Researcher: The nanobody covers one helix and the neighbouring strands of a Saccharospirillaceae acylphosphatase, a surface mixing hydrophobic and acidic side chains. Numbering runs sequentially along each chain, not by an antibody scheme.

Target: MLCMKAWVYGKVQGVGYRMYCRKRARELGVAGYAQNLPDGRVEVLMYGEEDALSAMIDSLHEGPRFSQVLGVDVERVSTGETPPQGFMTG

Starting nanobody: QVQLQESGGGLVQAGGSLRLSCAASGGNRVIAHMAWFRQAPGKAREFAAGINAFNGRTDYEDSVKGRFTISRDNAKNTMYLQMNSLKPEDTAVYYCAAGNRYYGSVRLPESEYKYWGKGTQVTVSS

The predicted pose of the binder on its target:
């Protein structure tokens, strides 16, 4: 199990992006969250198996129909003592 | 910071093979794209082969297609370039390059590869 945080750039707010992330995360068994940032990016925390996280990141770049993703930055992060349960939108 | 270290270069006769390695270390950033570039004497540096770290897709410059194979080992955080059927025209310094921003493609503009190795010399004699 790995924990990663991603920042998604582009036309990604107000287009159903966070709900898309939740749907894909649940399909892949990825826990975490997707949250709009004030600067227009979406921040995504992902906890899961390595192959699931790779698939999730590829899905972050695809996005839903009306999004336009210009790029995704990803870092490894620590989850603390308790990994997240489920996938939330903020 | 992400650091890249190439190895495996050297002198080889035409028709021979070499395997280049690029070990990535350091930093918290997840490498999204990796590639080999090469620079022959008196020429601009050019893309040779690339790999998308998240979906495993690869791309090759036409002049090396079918002869070169790029791969990576996620457990060792290492990328490889298997070079077969080498020709004198393949003589160059080979650079490992990496980009941290994911674009979904395989080959990126050179400016998007933020991390570079020092390069390793490959010399192919006739």
């Amino acid at each position: 199990m790995l924990c990663m945080k991603a920042w998604v750039y582009g036309k990604v707010q107000g287009v159903g992006y966070r709900m898309y992330c939740r749907k894909r995360a649940r399909e892949l068994g990825v826990a975490g969250y997707a949250q709009n940032l004030p600067d227009g990016r979406v921040e995504v925390l992902m906890y899961g198996e390595e192959d699931a996280l790779s698939a999730m990141i590829d899905s972050l770049h695809e996005g839903p129909r009306f999004s336009q993703v210009l790029g995704v930055d990803v870092e490894r992060v620590s989850t603390g003592e308790t990994p997240p349960q489920g996938f939330m939108t903020g | 910071q992400v650091q890249l270290q190439e190895s495996g270069g050297g002198l080889v006769q035409a028709g021979g093979s070499l395997r280049l390695s690029c070990a990535a270390s350091g930093g918290n950033r997840v490498i999204a794209h990796m590639a080999w570039f090469r620079q022959a004497p008196g020429k601009a540096r050019e893309f040779a082969a690339g790999i998308n770290a998240f979906n495993g897709r690869t791309d090759y410059e036409d002049s090396v297609k079918g002869r070169f194979t790029i791969s990576r080992d996620n457990a060792k955080n290492t990328m490889y370039l298997q070079m077969n059927s080498l020709k004198p025209e393949d003589t160059a310094v080979y650079y490992c390059a990496a980009g941290n921003r994911y674009y979904g493609s395989v080959r990126l503009p050179e400016s998007e590869y933020k991390y570079w190795g020092k390069g390793t010399q490959v010399t192919v004699s006739s």

Modeller: All structures and binding effects here are computed, and none is measured. The binder's CDR1 runs along a target strand, CDR2 meets the helix, and CDR3 touches both. Each candidate is compared with the reference, the best design so far.

Researcher: Substitutions are all in the binder. What does Arg29Tyr/Phe54Tyr do?

Modeller: It ranks far worse, with no reliable pose. It removes the CDR1 salt bridge to target Glu75 and adds a hydroxyl to the CDR2 ring resting on target Ser54 and Ile57. Either could be responsible.

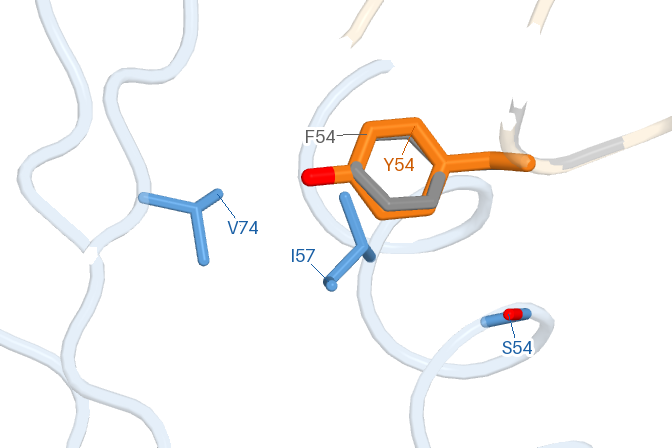
Phe54Tyr, overlaid on the reference pose near target Ser54, Ile57 and Val74, with the old side chain gray, the new one orange and target residues blue. Each close-up shows one of several predicted models, with close polar atoms joined by dashes; the text follows the consensus of the predictions, so the two can differ.

Researcher: And Arg101Met, in CDR3?

Modeller: That is predicted to impair binding. Methionine still packs against target Tyr9, Gly71 and Asp73 and adds Val72, but loses the hydrogen bond to Tyr9 and the salt bridge to Asp73. Binder Arg29 now pairs with Asp73, apparently without making up the loss.

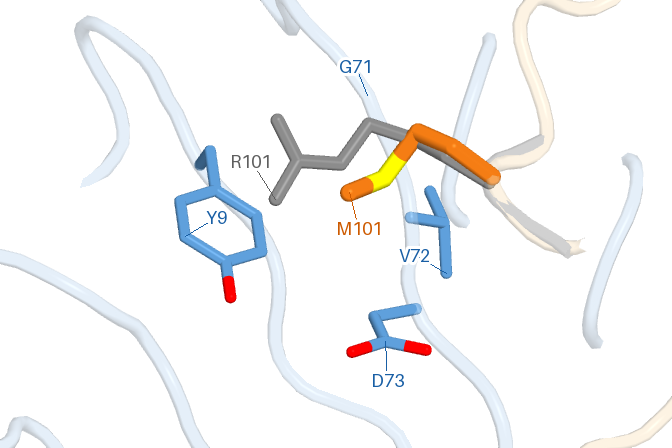
Arg101Met with target Tyr9, Gly71, Val72 and Asp73.

Researcher: What about Tyr102Lys/Gly104Tyr?

Modeller: A large predicted loss, and the placement becomes uncertain. Binder Tyr102 lies against target Ile57, Asp58, His61 and Val72, hydrogen bonding to Asp58 and, backbone to backbone, to Val72. Lysine lacks that broad ring, while tyrosine might crowd a spot where glycine only grazes target His61.

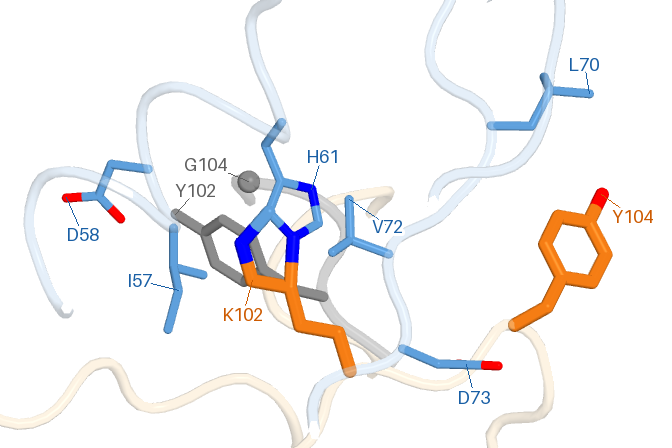
Tyr102Lys/Gly104Tyr with target Ile57, Asp58, His61 and Val72.

Researcher: How does Ala53Val/Val106Thr fare?

Modeller: It ranks better and becomes the reference. Neither position, in CDR2 and CDR3 respectively, steadily touches the target before or after. Binder Arg29 loses its bridge to target Glu75, and binder Tyr103 its packing on target Leu70, so contacts don't explain the gain.

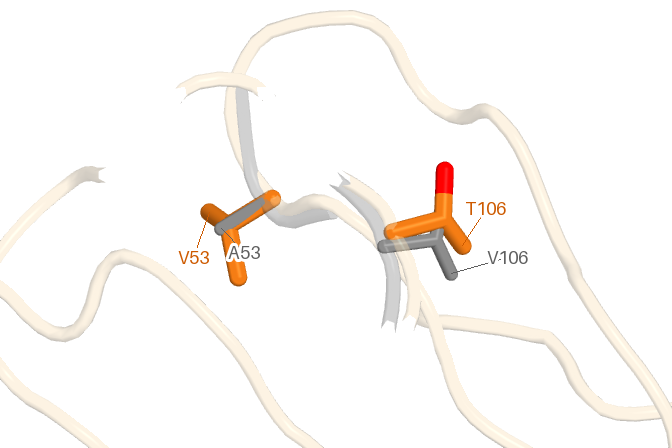
Ala53Val/Val106Thr, with no target residue close enough to draw.

Researcher: Arg29Val/Asn55Arg?

Modeller: This is expected to be a weaker binder. In CDR2, Arg55 forms a salt bridge with target Asp58, which asparagine only brushed. But Arg29's backbone hydrogen bond to target Arg76 goes, and valine hardly reaches the strand. The backbone bond to target His61 also shifts from binder Tyr103 to Gly104. The two substitutions' effects can't be separated here.

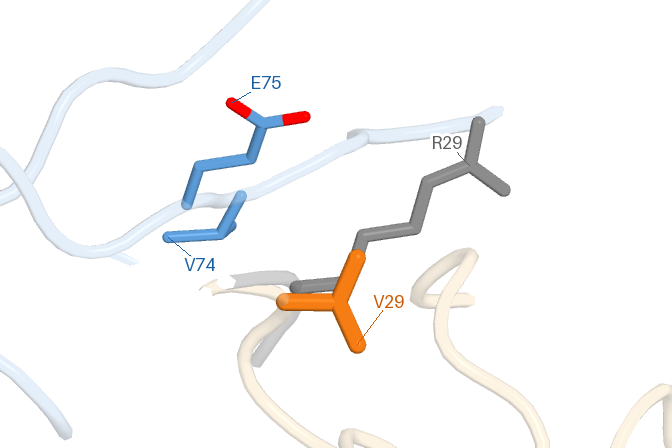
Arg29Val with target Val74 and Glu75.

Researcher: What happens with Arg57Ser, in CDR2?

Modeller: It ranks far worse, with no dependable pose. Binder Arg57 has no steady target contact, so the interface offers no direct explanation. It might support the loop or complement the acidic surface from a distance.

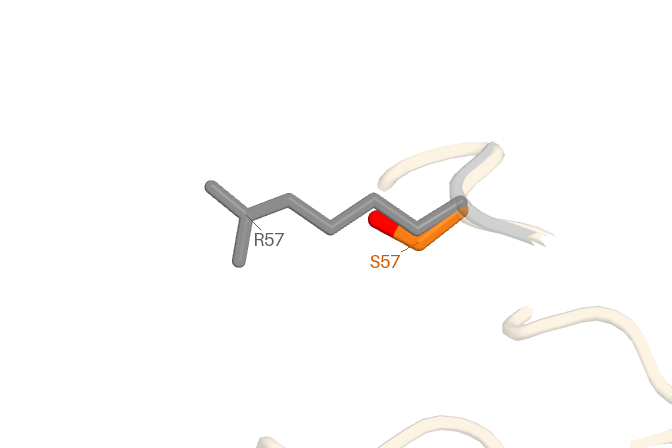
Arg57Ser overlaid on the reference pose, with no target residue close enough to draw.

Researcher: And Arg29Gly/Tyr103Ile?

Modeller: Binding is predicted to suffer greatly, and the docking is unresolved. Both original residues make backbone hydrogen bonds, to target Arg76 and His61 respectively. Flexible glycine or branched isoleucine could disturb the loop shapes those bonds need.

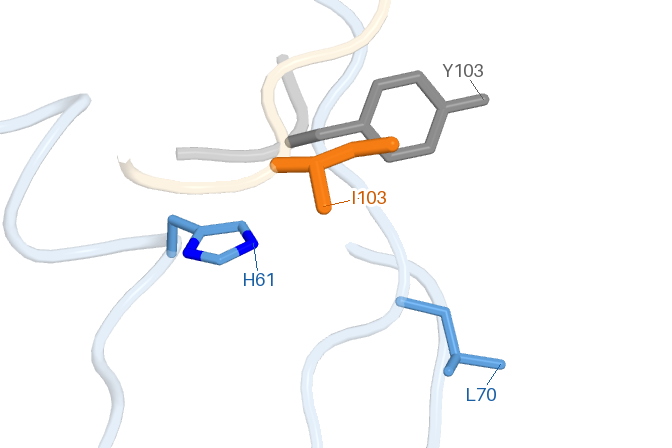
Tyr103Ile overlaid on the reference pose, with target His61 and Leu70.

Researcher: What about Phe54Val alone?

Modeller: A large predicted loss, leaving no trustworthy pose. Valine is hydrophobic too, but probably too short to cover target Ser54 and Ile57 as the ring does.

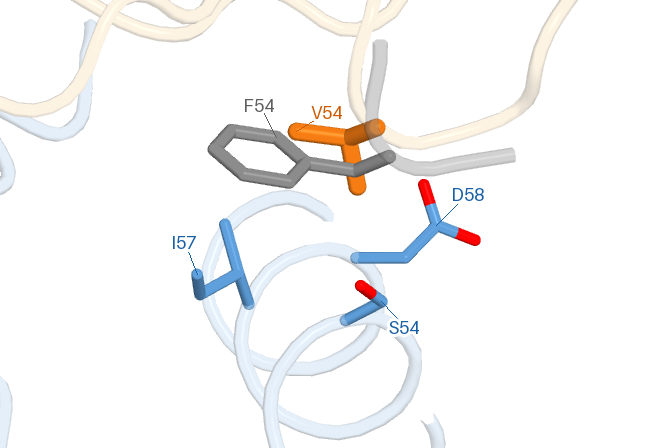
Phe54Val with target Ser54, Ile57 and Asp58.

Researcher: And Asn28Gly/Phe54Tyr?

Modeller: It ranks far worse and can't be placed reliably. Binder Asn28 pairs its backbone with target Arg76, and glycine may loosen that stretch of CDR1. The hydroxyl at 54 may also suit the helix poorly, but both Phe54Tyr candidates carry a second substitution.

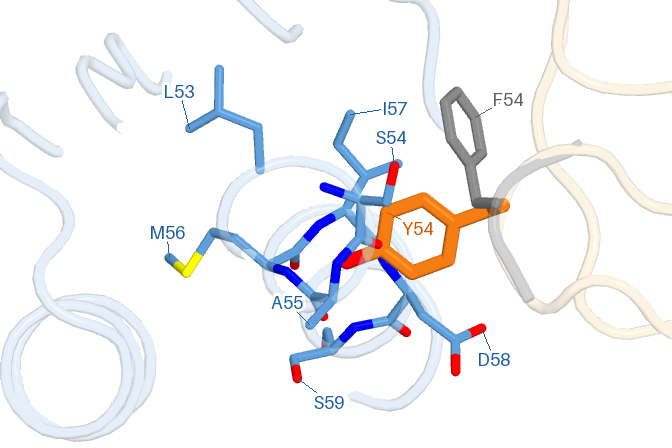
Phe54Tyr overlaid on the reference pose, with target helix residues including Ser54, Ile57 and Asp58.

Researcher: What does Ser105Ile do?

Modeller: It is predicted to improve binding and is carried forward. Neither side chain at this CDR3 position holds a target contact. An effect on the loop's own packing is possible, but that is conjecture.

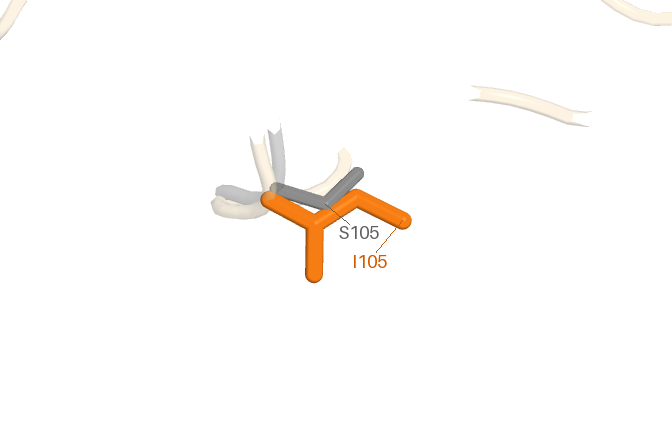
Ser105Ile, with no target residue close enough to draw.

Researcher: Val30Ser, in CDR1?

Modeller: That is expected to be a much weaker binder, with no settled pose. Valine nestles against target Met4, Val74, Glu75 and Arg76, and pairs its backbone with Val74. Small, polar serine presumably fills that site poorly and favors an extended backbone less.

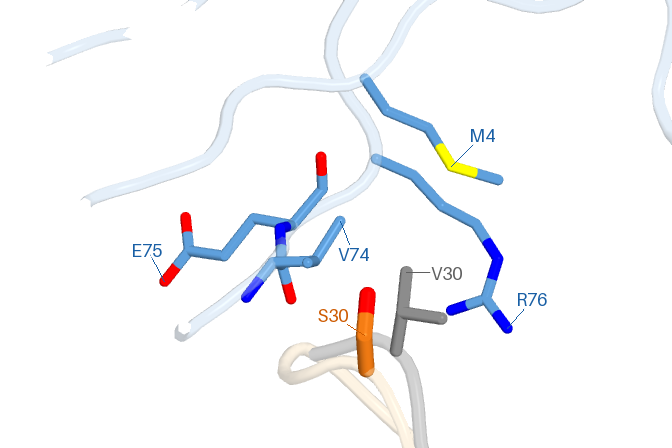
Val30Ser overlaid on the reference pose, with target Met4, Val74, Glu75 and Arg76.

Researcher: How about Tyr103Arg/Gly104Tyr?

Modeller: It ranks far worse, and the complex is poorly defined. Both positions lie by target His61, to which binder Tyr103 makes its backbone bond. A new charge or the bulk replacing glycine could upset this part of CDR3.

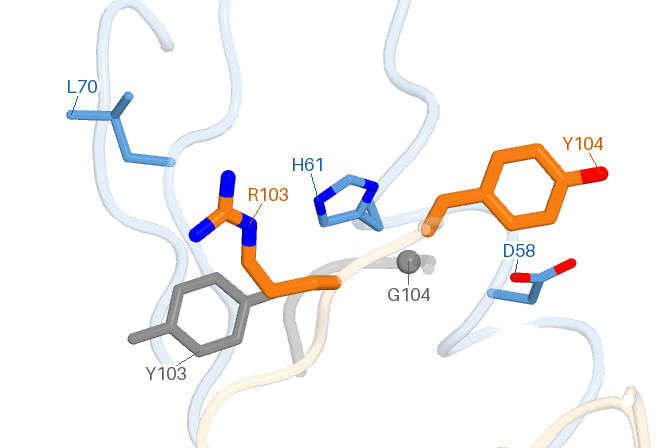
Tyr103Arg/Gly104Tyr overlaid on the reference pose, with target Asp58, His61 and Leu70.

Researcher: And Asn28Leu/Asn100Lys?

Modeller: The predicted loss is large, with no convincing pose. Leucine might alter the backbone that pairs with target Arg76. In CDR3, Asn100 only skims target Val72 and Asp73, and although lysine could in principle pair with that aspartate, nothing shows it doing so.

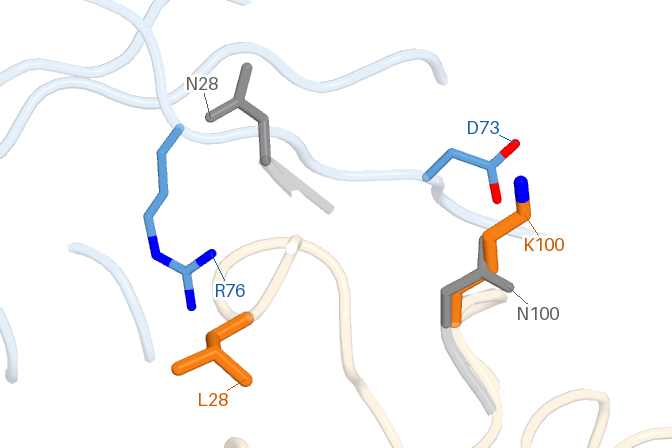
Asn28Leu/Asn100Lys overlaid on the reference pose, with target Asp73 and Arg76.

Researcher: Tyr103Leu/Gly104Arg?

Modeller: This ranks far worse too, with uncertain docking. Glycine allows backbone angles that other residues resist, which could matter beside the bond to target His61. But Gly104 never changes alone, and losing the ring at 103 may contribute.

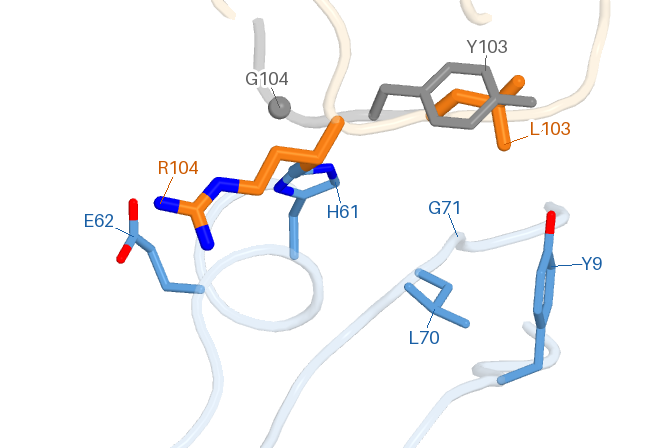
Tyr103Leu/Gly104Arg with target Tyr9, His61, Glu62 and Leu70.

Researcher: What about Arg101Asn/Tyr102Arg?

Modeller: It is predicted to impair binding severely, and no reliable pose emerges. Asparagine cannot keep the salt bridge to target Asp73, and arginine replaces the ring spanning target Ile57, His61 and Val72. Moving the charge along one position apparently does not preserve the fit.

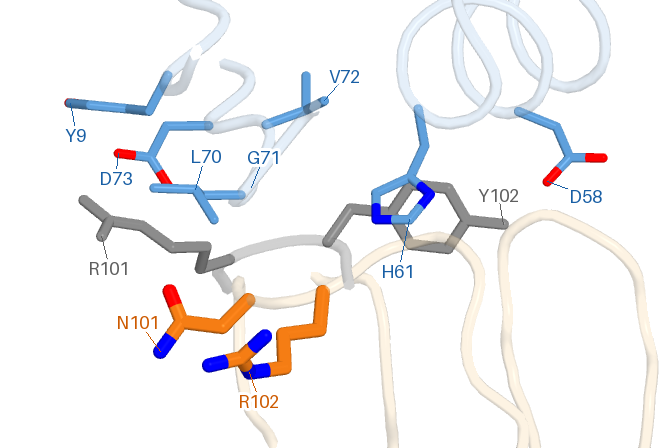
Arg101Asn/Tyr102Arg with target Tyr9, Asp58, His61, Val72 and Asp73.

Researcher: And Asn55Arg/Glu112Gln?

Modeller: A predicted gain, making this the new reference. Arg55 turns a glancing contact with target Asp58 into a salt bridge. Position 112, in CDR3, stays off the target, though shedding a negative charge may suit an acidic partner. Asn55Arg also appeared in a candidate that ranked worse, so the bridge alone can't take the credit.

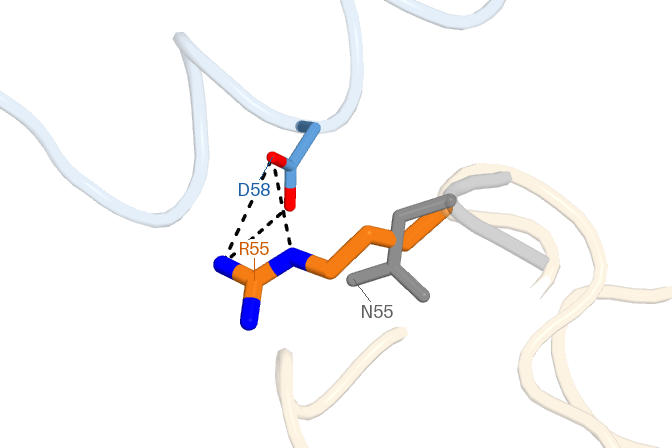
Asn55Arg with target Asp58.

Researcher: How does Arg29Thr/Tyr102Leu do?

Modeller: It is expected to be a far weaker binder, with its position unresolved. Binder Arg29 now only grazes target Val74 and Glu75, so suspicion falls on leucine, which lacks both tyrosine's flat ring and a hydroxyl for target Asp58. That remains an inference.

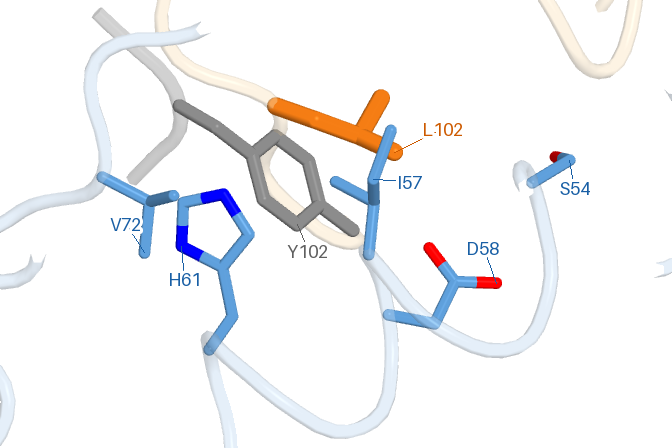
Tyr102Leu with target Ile57, Asp58, His61 and Val72.

Researcher: Arg55Leu/Tyr103Phe?

Modeller: It ranks far worse and lacks a dependable pose. Leucine cannot form the salt bridge to target Asp58 and puts a hydrophobic group near that charge. Phenylalanine removes only a hydroxyl from a residue bonded to target His61 through its backbone, but it can't be assumed harmless.

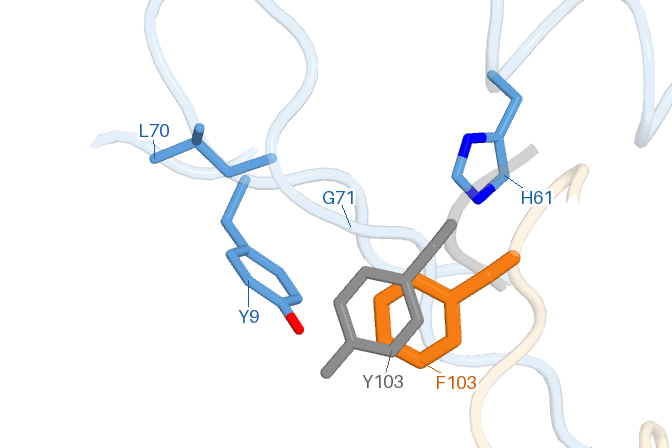
Tyr103Phe with target Tyr9, His61, Leu70 and Gly71.

Researcher: And Val30Met/Tyr102Lys?

Modeller: Another large predicted loss, with no clear placement. Long, flexible methionine may not fit valine's site by target Met4 and Val74, and lysine removes the ring between helix and strand. Either could suffice.

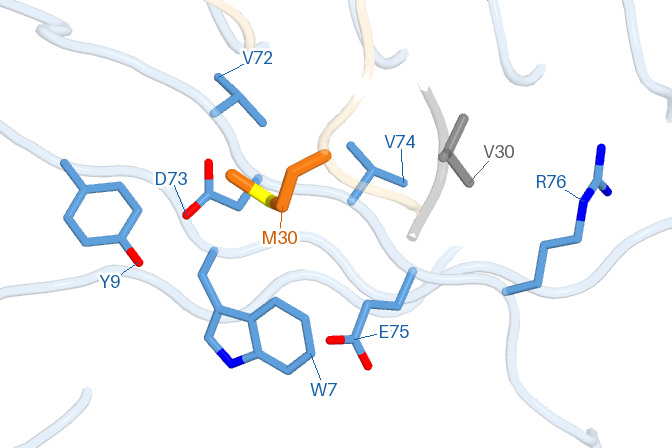
Val30Met overlaid on the reference pose, with target Val74, Glu75 and Arg76.

Researcher: Which design comes out best overall?

Modeller: The one carrying Ala53Val/Asn55Arg/Ser105Ile/Val106Thr/Glu112Gln. It ranks far better than the start, and its predicted interface is confident.

Final nanobody: QVQLQESGGGLVQAGGSLRLSCAASGGNRVIAHMAWFRQAPGKAREFAAGINVFRGRTDYEDSVKGRFTISRDNAKNTMYLQMNSLKPEDTAVYYCAAGNRYYGITRLPESQYKYWGKGTQVTVSS

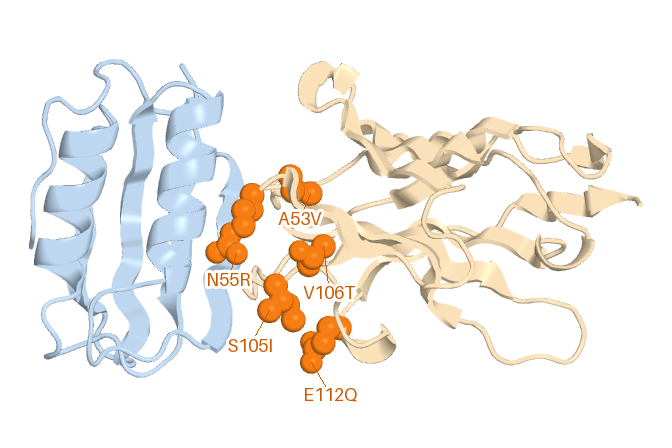
The whole final complex, with the target pale blue, the binder pale orange and side chains that differ from the start as orange spheres.

Researcher: So what does this target want from a binder?

Modeller: The predictions favor backbone pairing with its strand, from binder Asn28, Val30 and Tyr102 to target Arg76, Val74 and Val72, plus a backbone bond from binder Tyr103 to target His61. They favor a compact hydrophobic side chain at binder position 30, phenylalanine at 54 against the helix, and tyrosine at 102 between helix and strand. Arginine at 101, and plausibly at 55, suits target Asp73 and Asp58 respectively.

They argue against serine at 30, a small side chain at 54, neutralizing Arg101, or replacing binder Arg57 with serine despite its lack of contacts. Changes at 102 to 104 also fare badly, though only paired substitutions show this. The predicted gains come from keeping that core and altering positions around it, most of which have no steady contact with the target.